Interviewer: The target is a DUF1722 domain-containing protein from Bacillales: MDQKKTEILWREEKYNVMFHSQNYYNKIRQTMKNKAAYEEISALIEQALNLTPTEGSMRNACQHMWGYFKKVATEEEKKQYEQLIQTSSFSELLTFLRQLAEKYGVTYLLESRVLER

The starting antibody Fv, with heavy (HC) and light (LC) chains each numbered sequentially, is: VH: EVQLVQSGAEVKKPGASVKVSCKASGYDFYGDMIHWVRQAPGQGLEWIGGIRVHRGKTKYRQKFQGRVTMTADTSTSTVYMELSSLRSEDTAVYYCARDPYSVYAPFSSWKLDVWGQGTLVTVSS VL: DVQVTQSPSSLSASVGDRVTITCRSSQSALYGGGRNRLSWYLHKPGKAPQLLIYEASNRASGVPDRFSGSGSGTDFTLTISSLQPEDFATYYCMQSSRTTATFGQGTKVEIK

Computed backbone of the complex, before any changes:
């Protein structure tokens, strides 16, 4: 029963799960509220990450991550975000979000698996 | 109760390497970032780098890139810093310091609230 | 490439004096949530550094009320409202708004 390790696992994987499936994101959130074991959460994450992301799930995850930058981003960065999200350029958008997380020191996103190289 | 305990003083020749250990006790350090800071004689504090202990992810100050390696062993609650190609300018007291992990905070404060006792590394011919 | 400069580099003061140390960063310390990644440390010879202030203005646990921090963005101040004999030390600010950290050069406070 290592709840700390399970919470860290979920924190680091949640945007990766959201990027693949909103349905799994919601299911795992609820399962976390029930204090499920690490192995159960890990298995649900693996199932989610085996899915092919949809345009909708990718867009939704990127929009959530962008929320960390709304108040600090420059006008040029806001324009770049809008261009990338509007053109559905999600690979480039993940790279851009990682660069912003480095620039603004957003540790939560720097530790997120979806942005890891 | 919460402590970081470092390995003992080292004397090295130029060109050698040194590996300093930092053991956490009194709490579960899983998830923390451990930073390394040094002070050379007559100088101020200098941040070297840090490691996120459960992932092994590191970030180093550019001047140390290529000469420093930080590793973590979560099973023994220990972090290591190895500095290679030692020069006389590397003579310093080396400190480890924790930056505690908060699962619910979206941002780290980078507050270095617990420090090791320091390890003197002397580089002399 | 963040540069952090403290002022003054040293000062002499008497017990009971109000002491003010400034810290200027070449880059903003603001990060998400409008908070500042700027902390203050006390360092005495032969001792490990001690955290005084984090996020510009929050006193660390066990730090006396006479220590206070203020400022935002690039300019920060540590104030000791009534200097005590145990407060002679070198004080450092640390800026960590990026993925790295930079200490100021330090301010040595000497008791007259």
């Amino acid at each position: 029963m290592d709840q700390k390790k399970t919470e860290i696992l979920w924190r680091e994987e949640k945007y990766n799960v959201m990027f693949h499936s909103q349905n799994y994101y919601n299911k795992i959130r609820q399962t976390m509220k029930n204090k499920a074991a690490y192995e159960e959460i890990s298995a649900l994450i693996e199932q989610a990450l085996n899915l092919t992301p949809t345009e909708g799930s990718m867009r939704n995850a990127c929009q959530h991550m962008w929320g960390y930058f709304k108040k600090v981003a420059t006008e040029e960065e806001k324009k770049q975000y809008e261009q990338l999200i509007q053109t559905s350029s999600f690979s480039e958008l993940l790279t851009f979000l990682r660069q912003l997380a480095e620039k603004y020191g957003v540790t939560y996103l720097l530790e997120s698996r979806v942005l890891e190289r | 109760e919460v402590q970081l305990v470092q390995s003992g003083a080292e004397v090295k020749k130029p060109g050698a390497s040194v590996k300093v250990s930092c053991k956490a006790s009194g709490y579960d350090f899983y998830g923390d970032m451990i930073h390394w800071v040094r002070q050379a004689p007559g100088q101020g504090l200098e941040w070297i780098g840090g490691i996120r202990v459960h992932r092994g992810k590191t970030k180093y100050r550019q001047k140390f890139q290529g000469r420093v390696t930080m590793t973590a062993d979560t099973s023994t609650s220990t972090v290591y810093m190895e500095l290679s190609s030692l020069r006389s300018e590397d003579t310093a007291v080396y400190y480890c310091a924790r930056d505690p992990y908060s699962v619910y905070a979206p941002f780290s404060s980078w507050k270095l609230d617990v420090w090791g006792q320091g390890t003197l590394v002397t580089v002399s011919s | 490439d963040v540069q952090v400069t403290q002022s003054p580099s040293s000062l002499s003061a008497s017990v009971g004096d109000r002491v003010t140390i400034t810290c200027r960063s070449s880059q903003s310390a603001l990060y998400g949530g409008g908070r500042n990644r700027l902390s203050w440390y006390l360092h005495k010879p032969g001792k490990a550094p001690q955290l005084l202030i984090y996020e510009a203005s929050n006193r660390a646990s066990g730090v006396p009320d006479r220590f206070s921090g203020s400022g935002s963005g690039t300019d920060f101040t540590l104030t000791i409202s009534s200097l005590q004999p145990e407060d002679f030390a070198t004080y450092y600010c640390m800026q960590s708004s990026r993925t790295t950290a930079t200490f100021g050069q330090g301010t040595k406070v000497e008791i007259k």

Designer: All structures and binding outcomes here are in silico predictions from a model, not measurements.

Interviewer: What does HC Y101E, in CDR-H3, do?

Designer: Computed binding stays about level, so the starting design remains the current lead. Tyrosine packs against target I8 and R11 and hydrogen-bonds to R11. Glutamate instead forms a salt bridge with R11 and touches target T107, apparently an even trade.

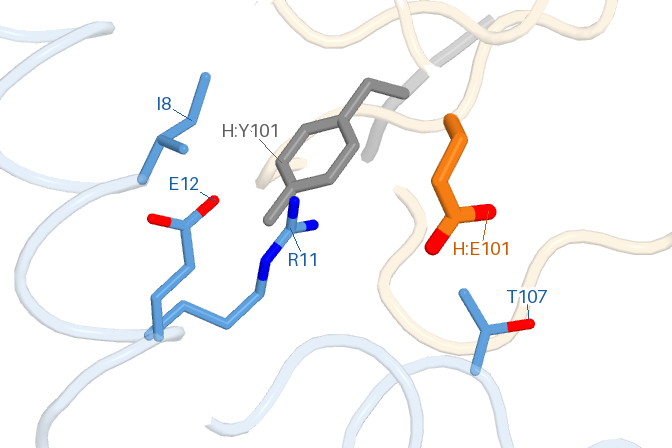
HC Y101E, with the old side chain gray, the new one orange, and target I8, R11, E12 and T107 blue. Only one of the repeated predictions is pictured each time, with dashes for its possible hydrogen bonds; some don't hold up in repeat predictions, and the text doesn't count them.

Interviewer: And HC R55E, in CDR-H2?

Designer: It falls far behind in the prediction. Arginine forms salt bridges with target E12 and E116. The mutant cannot be placed reliably, but an acid would plausibly be repelled by those glutamates.

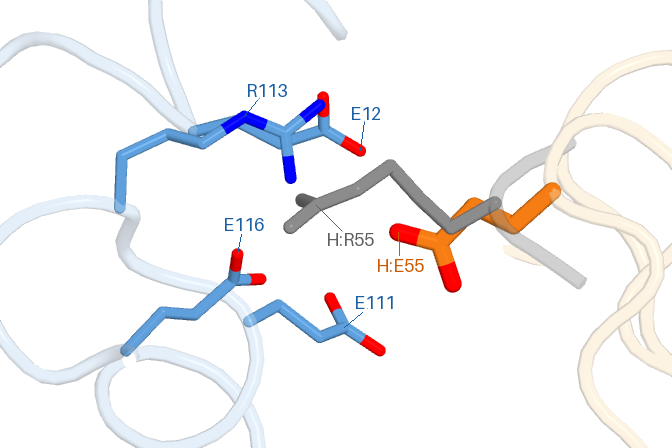
HC R55E with target E12, E111, R113 and E116.

Interviewer: What about HC Y30F/LC R98K?

Designer: The pair underperforms in silico. In CDR-H1, phenylalanine keeps tyrosine's contacts with target K4, K5 and I8. In CDR-L3, lysine loses arginine's hydrogen bond to the target K103 backbone. Either mutation could be responsible.

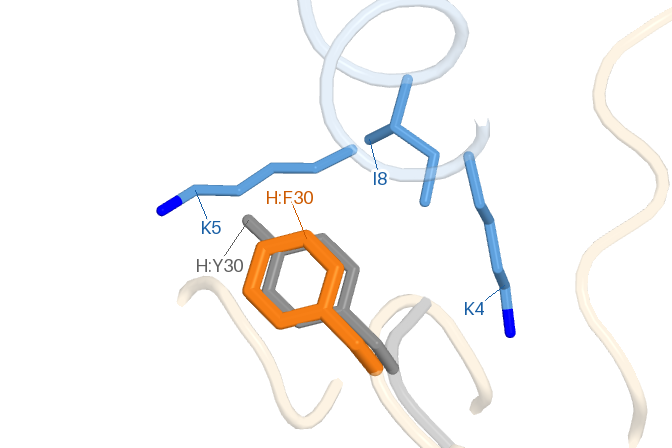
HC Y30F with target K4, K5 and I8.

Interviewer: How does HC K57T fare?

Designer: The prediction hardly moves. This CDR-H2 lysine hydrogen-bonds to the target L110 backbone, while threonine makes no lasting contact, suggesting that the bond is dispensable.

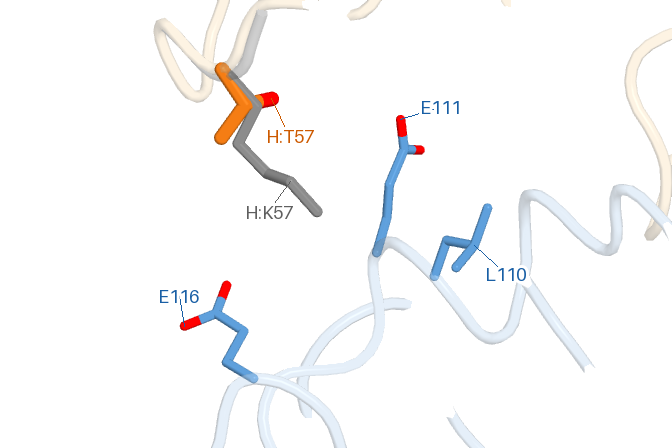
HC K57T with target L110, E111 and E116.

Interviewer: And HC H54V, in the same loop?

Designer: The calculation strongly disfavors it. Histidine rests against target I8 and E12 and hydrogen-bonds to E12. Valine's short, nonpolar side chain cannot supply that bond, which may explain the drop, though its modelled placement is uncertain.

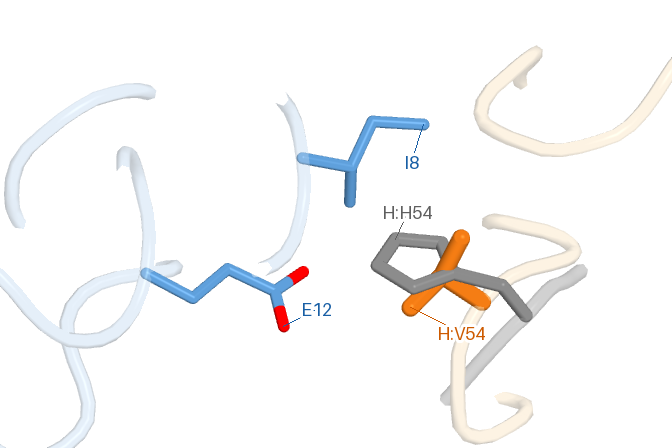
HC H54V with target I8 and E12.

Interviewer: What happens with HC F29Y/V103Y?

Designer: It comes out about even. Position 29, in CDR-H1, goes from grazing target K4 to no stable contact. In CDR-H3, tyrosine keeps valine's packing with target E7 and backbone hydrogen bond to R11, and also reaches K4 and I8, with no evident net benefit.

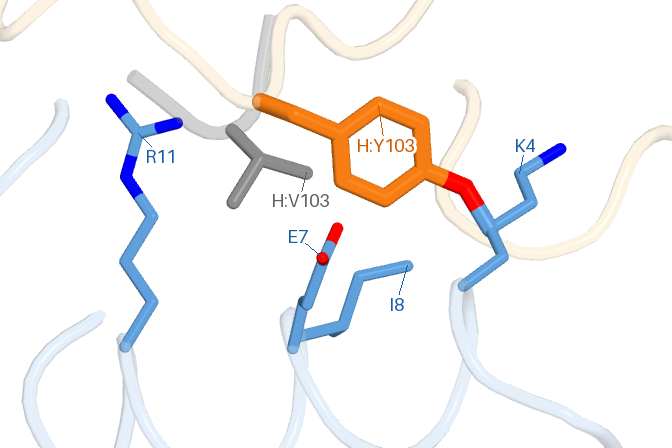
HC V103Y with target K4, E7, I8 and R11.

Interviewer: What about HC K57F?

Designer: The modelled interaction is essentially unchanged, and the starting design is still the current lead. The bond to target L110 gives way to packing against E111 and E116. This position seems to tolerate quite different side chains.

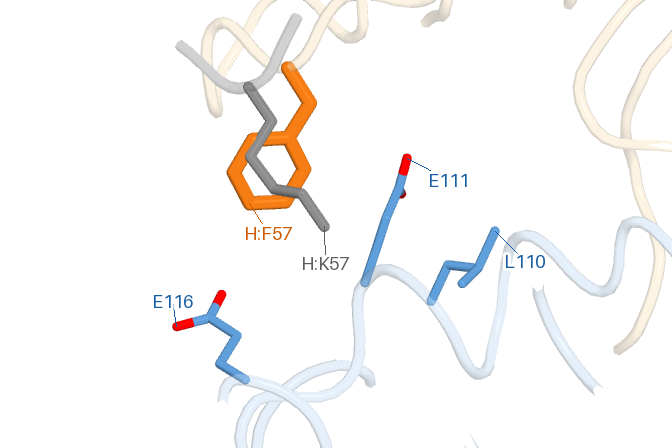
HC K57F with target L110, E111 and E116.

Interviewer: And HC A105D, in CDR-H3?

Designer: Computed binding goes up, and this design becomes the current lead. Alanine's backbone hydrogen-bonds to target R11, whereas aspartate has no persistent target contact. Nearby, HC Y101 gains packing and a hydrogen bond with target E12. The loop may settle differently, but aspartate's own contacts don't explain the gain.

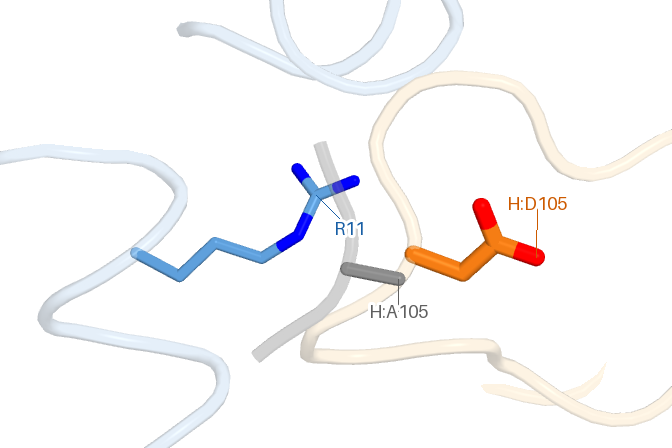
HC A105D with target R11.

Interviewer: With that carried forward, what does HC S108F do?

Designer: The modelled interaction gets weaker. In the current lead, this CDR-H3 serine makes a backbone hydrogen bond to target T107. Phenylalanine instead presses against R11 and T107, while HC Y101 loses its bond to target E12. The bulky ring may disturb its neighbors.

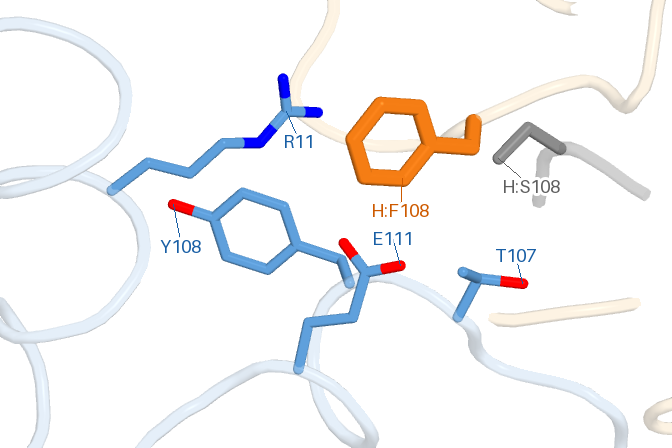
HC S108F with target R11, T107, Y108 and E111.

Interviewer: How about HC K57R/P106I?

Designer: That design comes out behind in the prediction. Position 57 switches its salt bridge from target E116 to E111. In CDR-H3, isoleucine keeps proline's backbone bonds with target T107 and Y108 and adds packing against Y68. Elsewhere, LC R37 loses its bond to target T107. Neither mutation can be singled out.

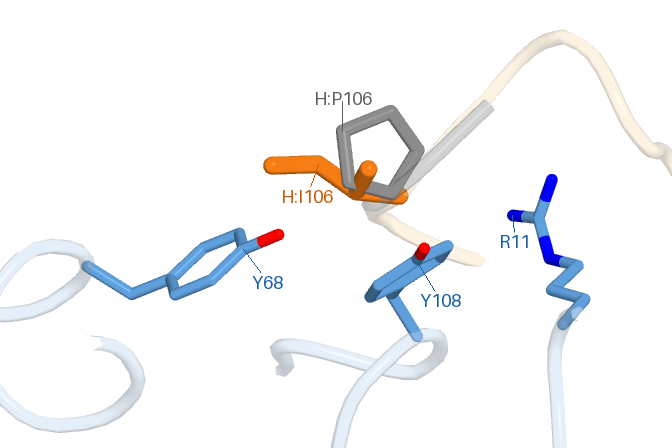
HC P106I with target R11, Y68 and Y108.

Interviewer: And HC R52H/F107W?

Designer: Computed binding drops sharply. In CDR-H2, histidine touches target E111 but lacks arginine's salt bridge to it. In CDR-H3, tryptophan keeps phenylalanine's contact with target V106 and adds Y68. The lost charge pair is a plausible cause, but the larger ring could also contribute.

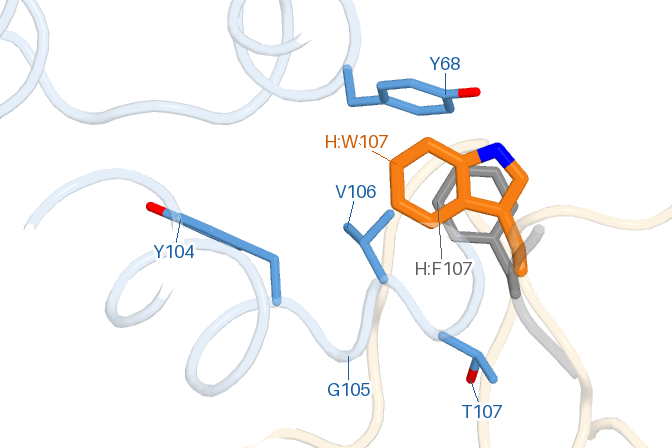
HC F107W with target Y68, Y104, G105, V106 and T107.

Interviewer: What does HC V103A give?

Designer: It underperforms in silico. Valine's backbone bond to target R11 disappears, and HC Y101 loses its hydrogen bonds to target R11 and E12. Since tyrosine is tolerated here in a paired design, some bulk may be needed to support the loop.

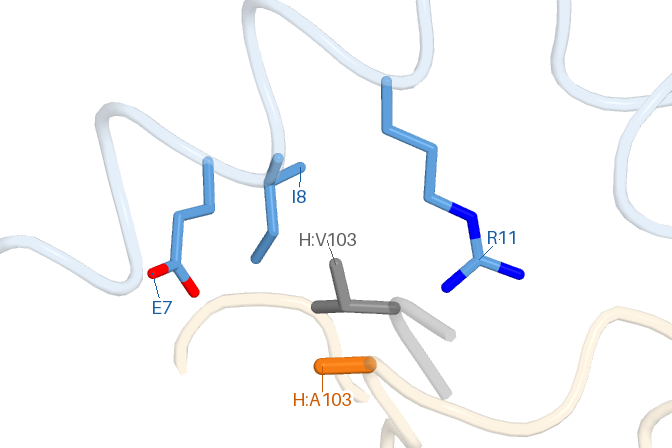
HC V103A with target E7, I8 and R11.

Interviewer: And HC Y101R/V103K?

Designer: It is heavily disfavored by the calculation. Both original residues hydrogen-bond to target R11, and the tyrosine also engages I8 and E12. Added positive charges might repel R11, but there is no dependable structure to confirm that or separate the mutations.

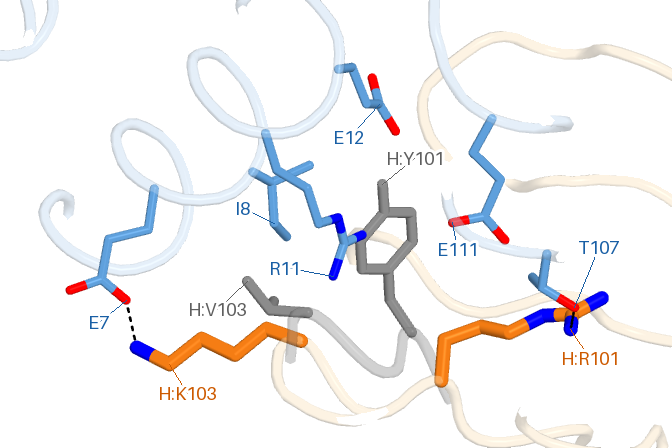
HC Y101R/V103K with target E7, I8, R11, E12, T107 and E111.

Interviewer: How does HC P106M compare?

Designer: Computed binding goes down. Methionine keeps the packing against target Y108 and reaches Y68, but loses the backbone bonds to T107 and Y108. HC S108 also loses its bond to target T107.

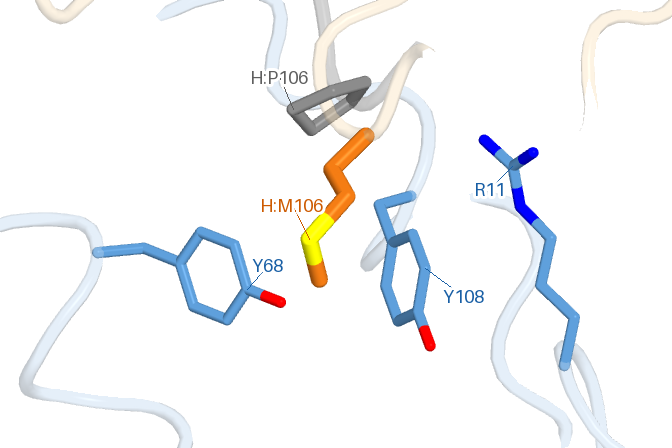
HC P106M with target R11, Y68 and Y108.

Interviewer: And HC P106F?

Designer: This too falls behind in the prediction. Phenylalanine leans on target Y68 instead of Y108, keeping the backbone bond to Y108 but not T107. Every replacement here reaches Y68 without benefit, so proline's rigid ring may matter more, by shaping the loop.

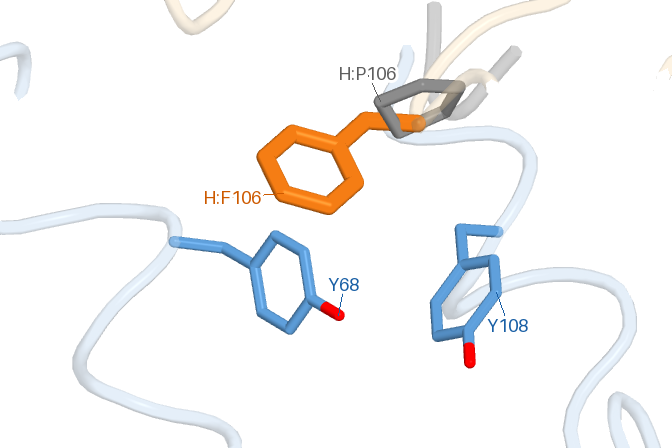
HC P106F with target Y68 and Y108.

Interviewer: What about HC F107Y/LC R98L?

Designer: It outperforms in silico, and both mutations join the current lead. Tyrosine sits against target V106, as phenylalanine does. LC R98 only brushes target E102 and K103, whereas leucine packs against E102, G105 and L110. Target T107 gains hydrogen bonds with HC P106 and S108 but loses one with LC R37. Leucine's nonpolar fit may help, though its share isn't isolated.

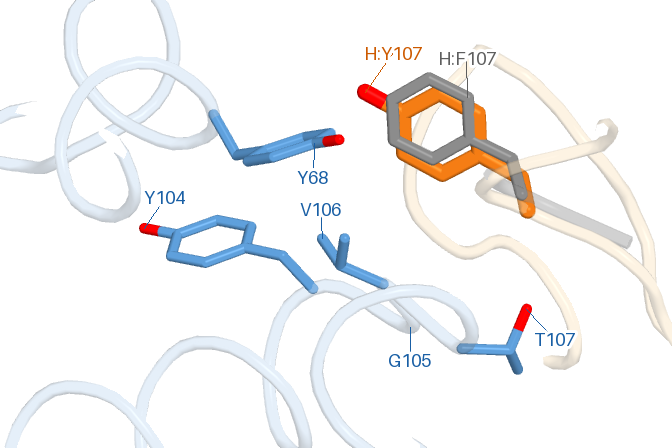
HC F107Y with target Y68, Y104, G105, V106 and T107.

Interviewer: And LC G32L, in CDR-L1?

Designer: The modelled interaction gets stronger, making this the current lead. Leucine keeps glycine's backbone hydrogen bond with target Y104 and adds packing against target V72 and Y104, probably covering hydrophobic surface that glycine leaves open. Target T107 regains its bond with LC R37 and loses those just gained with the HC.

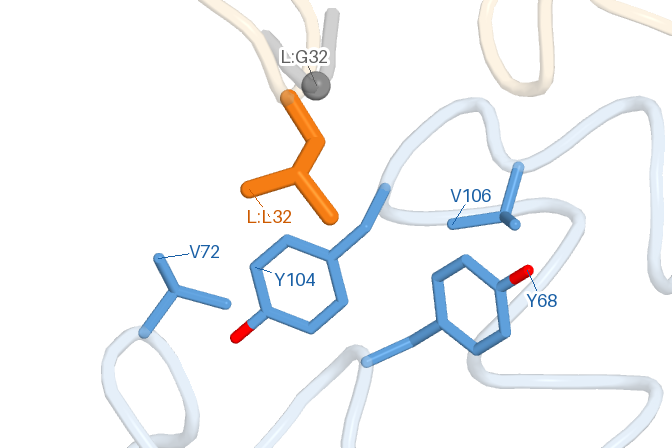
LC G32L with target Y68, V72, Y104 and V106.

Interviewer: Which design is best overall?

Designer: The one carrying HC A105D/F107Y and LC G32L/R98L. It comes out far ahead of the start in the prediction, with a confidently modelled interface: VH: EVQLVQSGAEVKKPGASVKVSCKASGYDFYGDMIHWVRQAPGQGLEWIGGIRVHRGKTKYRQKFQGRVTMTADTSTSTVYMELSSLRSEDTAVYYCARDPYSVYDPYSSWKLDVWGQGTLVTVSS VL: DVQVTQSPSSLSASVGDRVTITCRSSQSALYLGGRNRLSWYLHKPGKAPQLLIYEASNRASGVPDRFSGSGSGTDFTLTISSLQPEDFATYYCMQSSLTTATFGQGTKVEIK

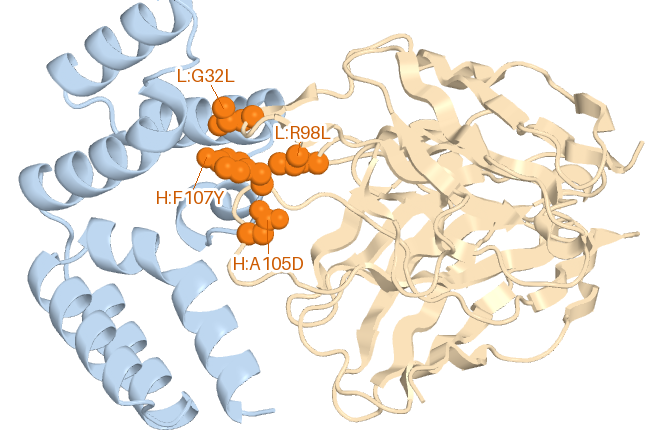
The final complex, with the target pale blue, the binder pale orange and the mutated side chains as orange spheres.

Interviewer: So what does this target want from a binder?

Designer: The predictions favor positive and hydrogen-bonding side chains in CDR-H2: HC R52, H54 and R55 facing target E12, E111 and E116. HC Y30 lies against target K5 and I8. Around target R11, HC 101 takes tyrosine or, in the starting design, glutamate, and HC 103 seems to need more bulk than alanine.

Further along CDR-H3, they favor aspartate at HC 105, proline at 106 and a small serine at 108, the latter two making backbone bonds around target T107. Tyrosine at HC 107 and leucine at LC 98 are favored as a pair, and leucine at LC 32 suits target V72 and Y104. HC 57 is comparatively permissive.

The calculations argue against reversing the charge at HC 55, putting valine at HC 54, placing positive charges at both HC 101 and 103, or combining HC R52H with F107W. They also disfavor larger side chains at HC 106 and 108, even when these touch more of the target.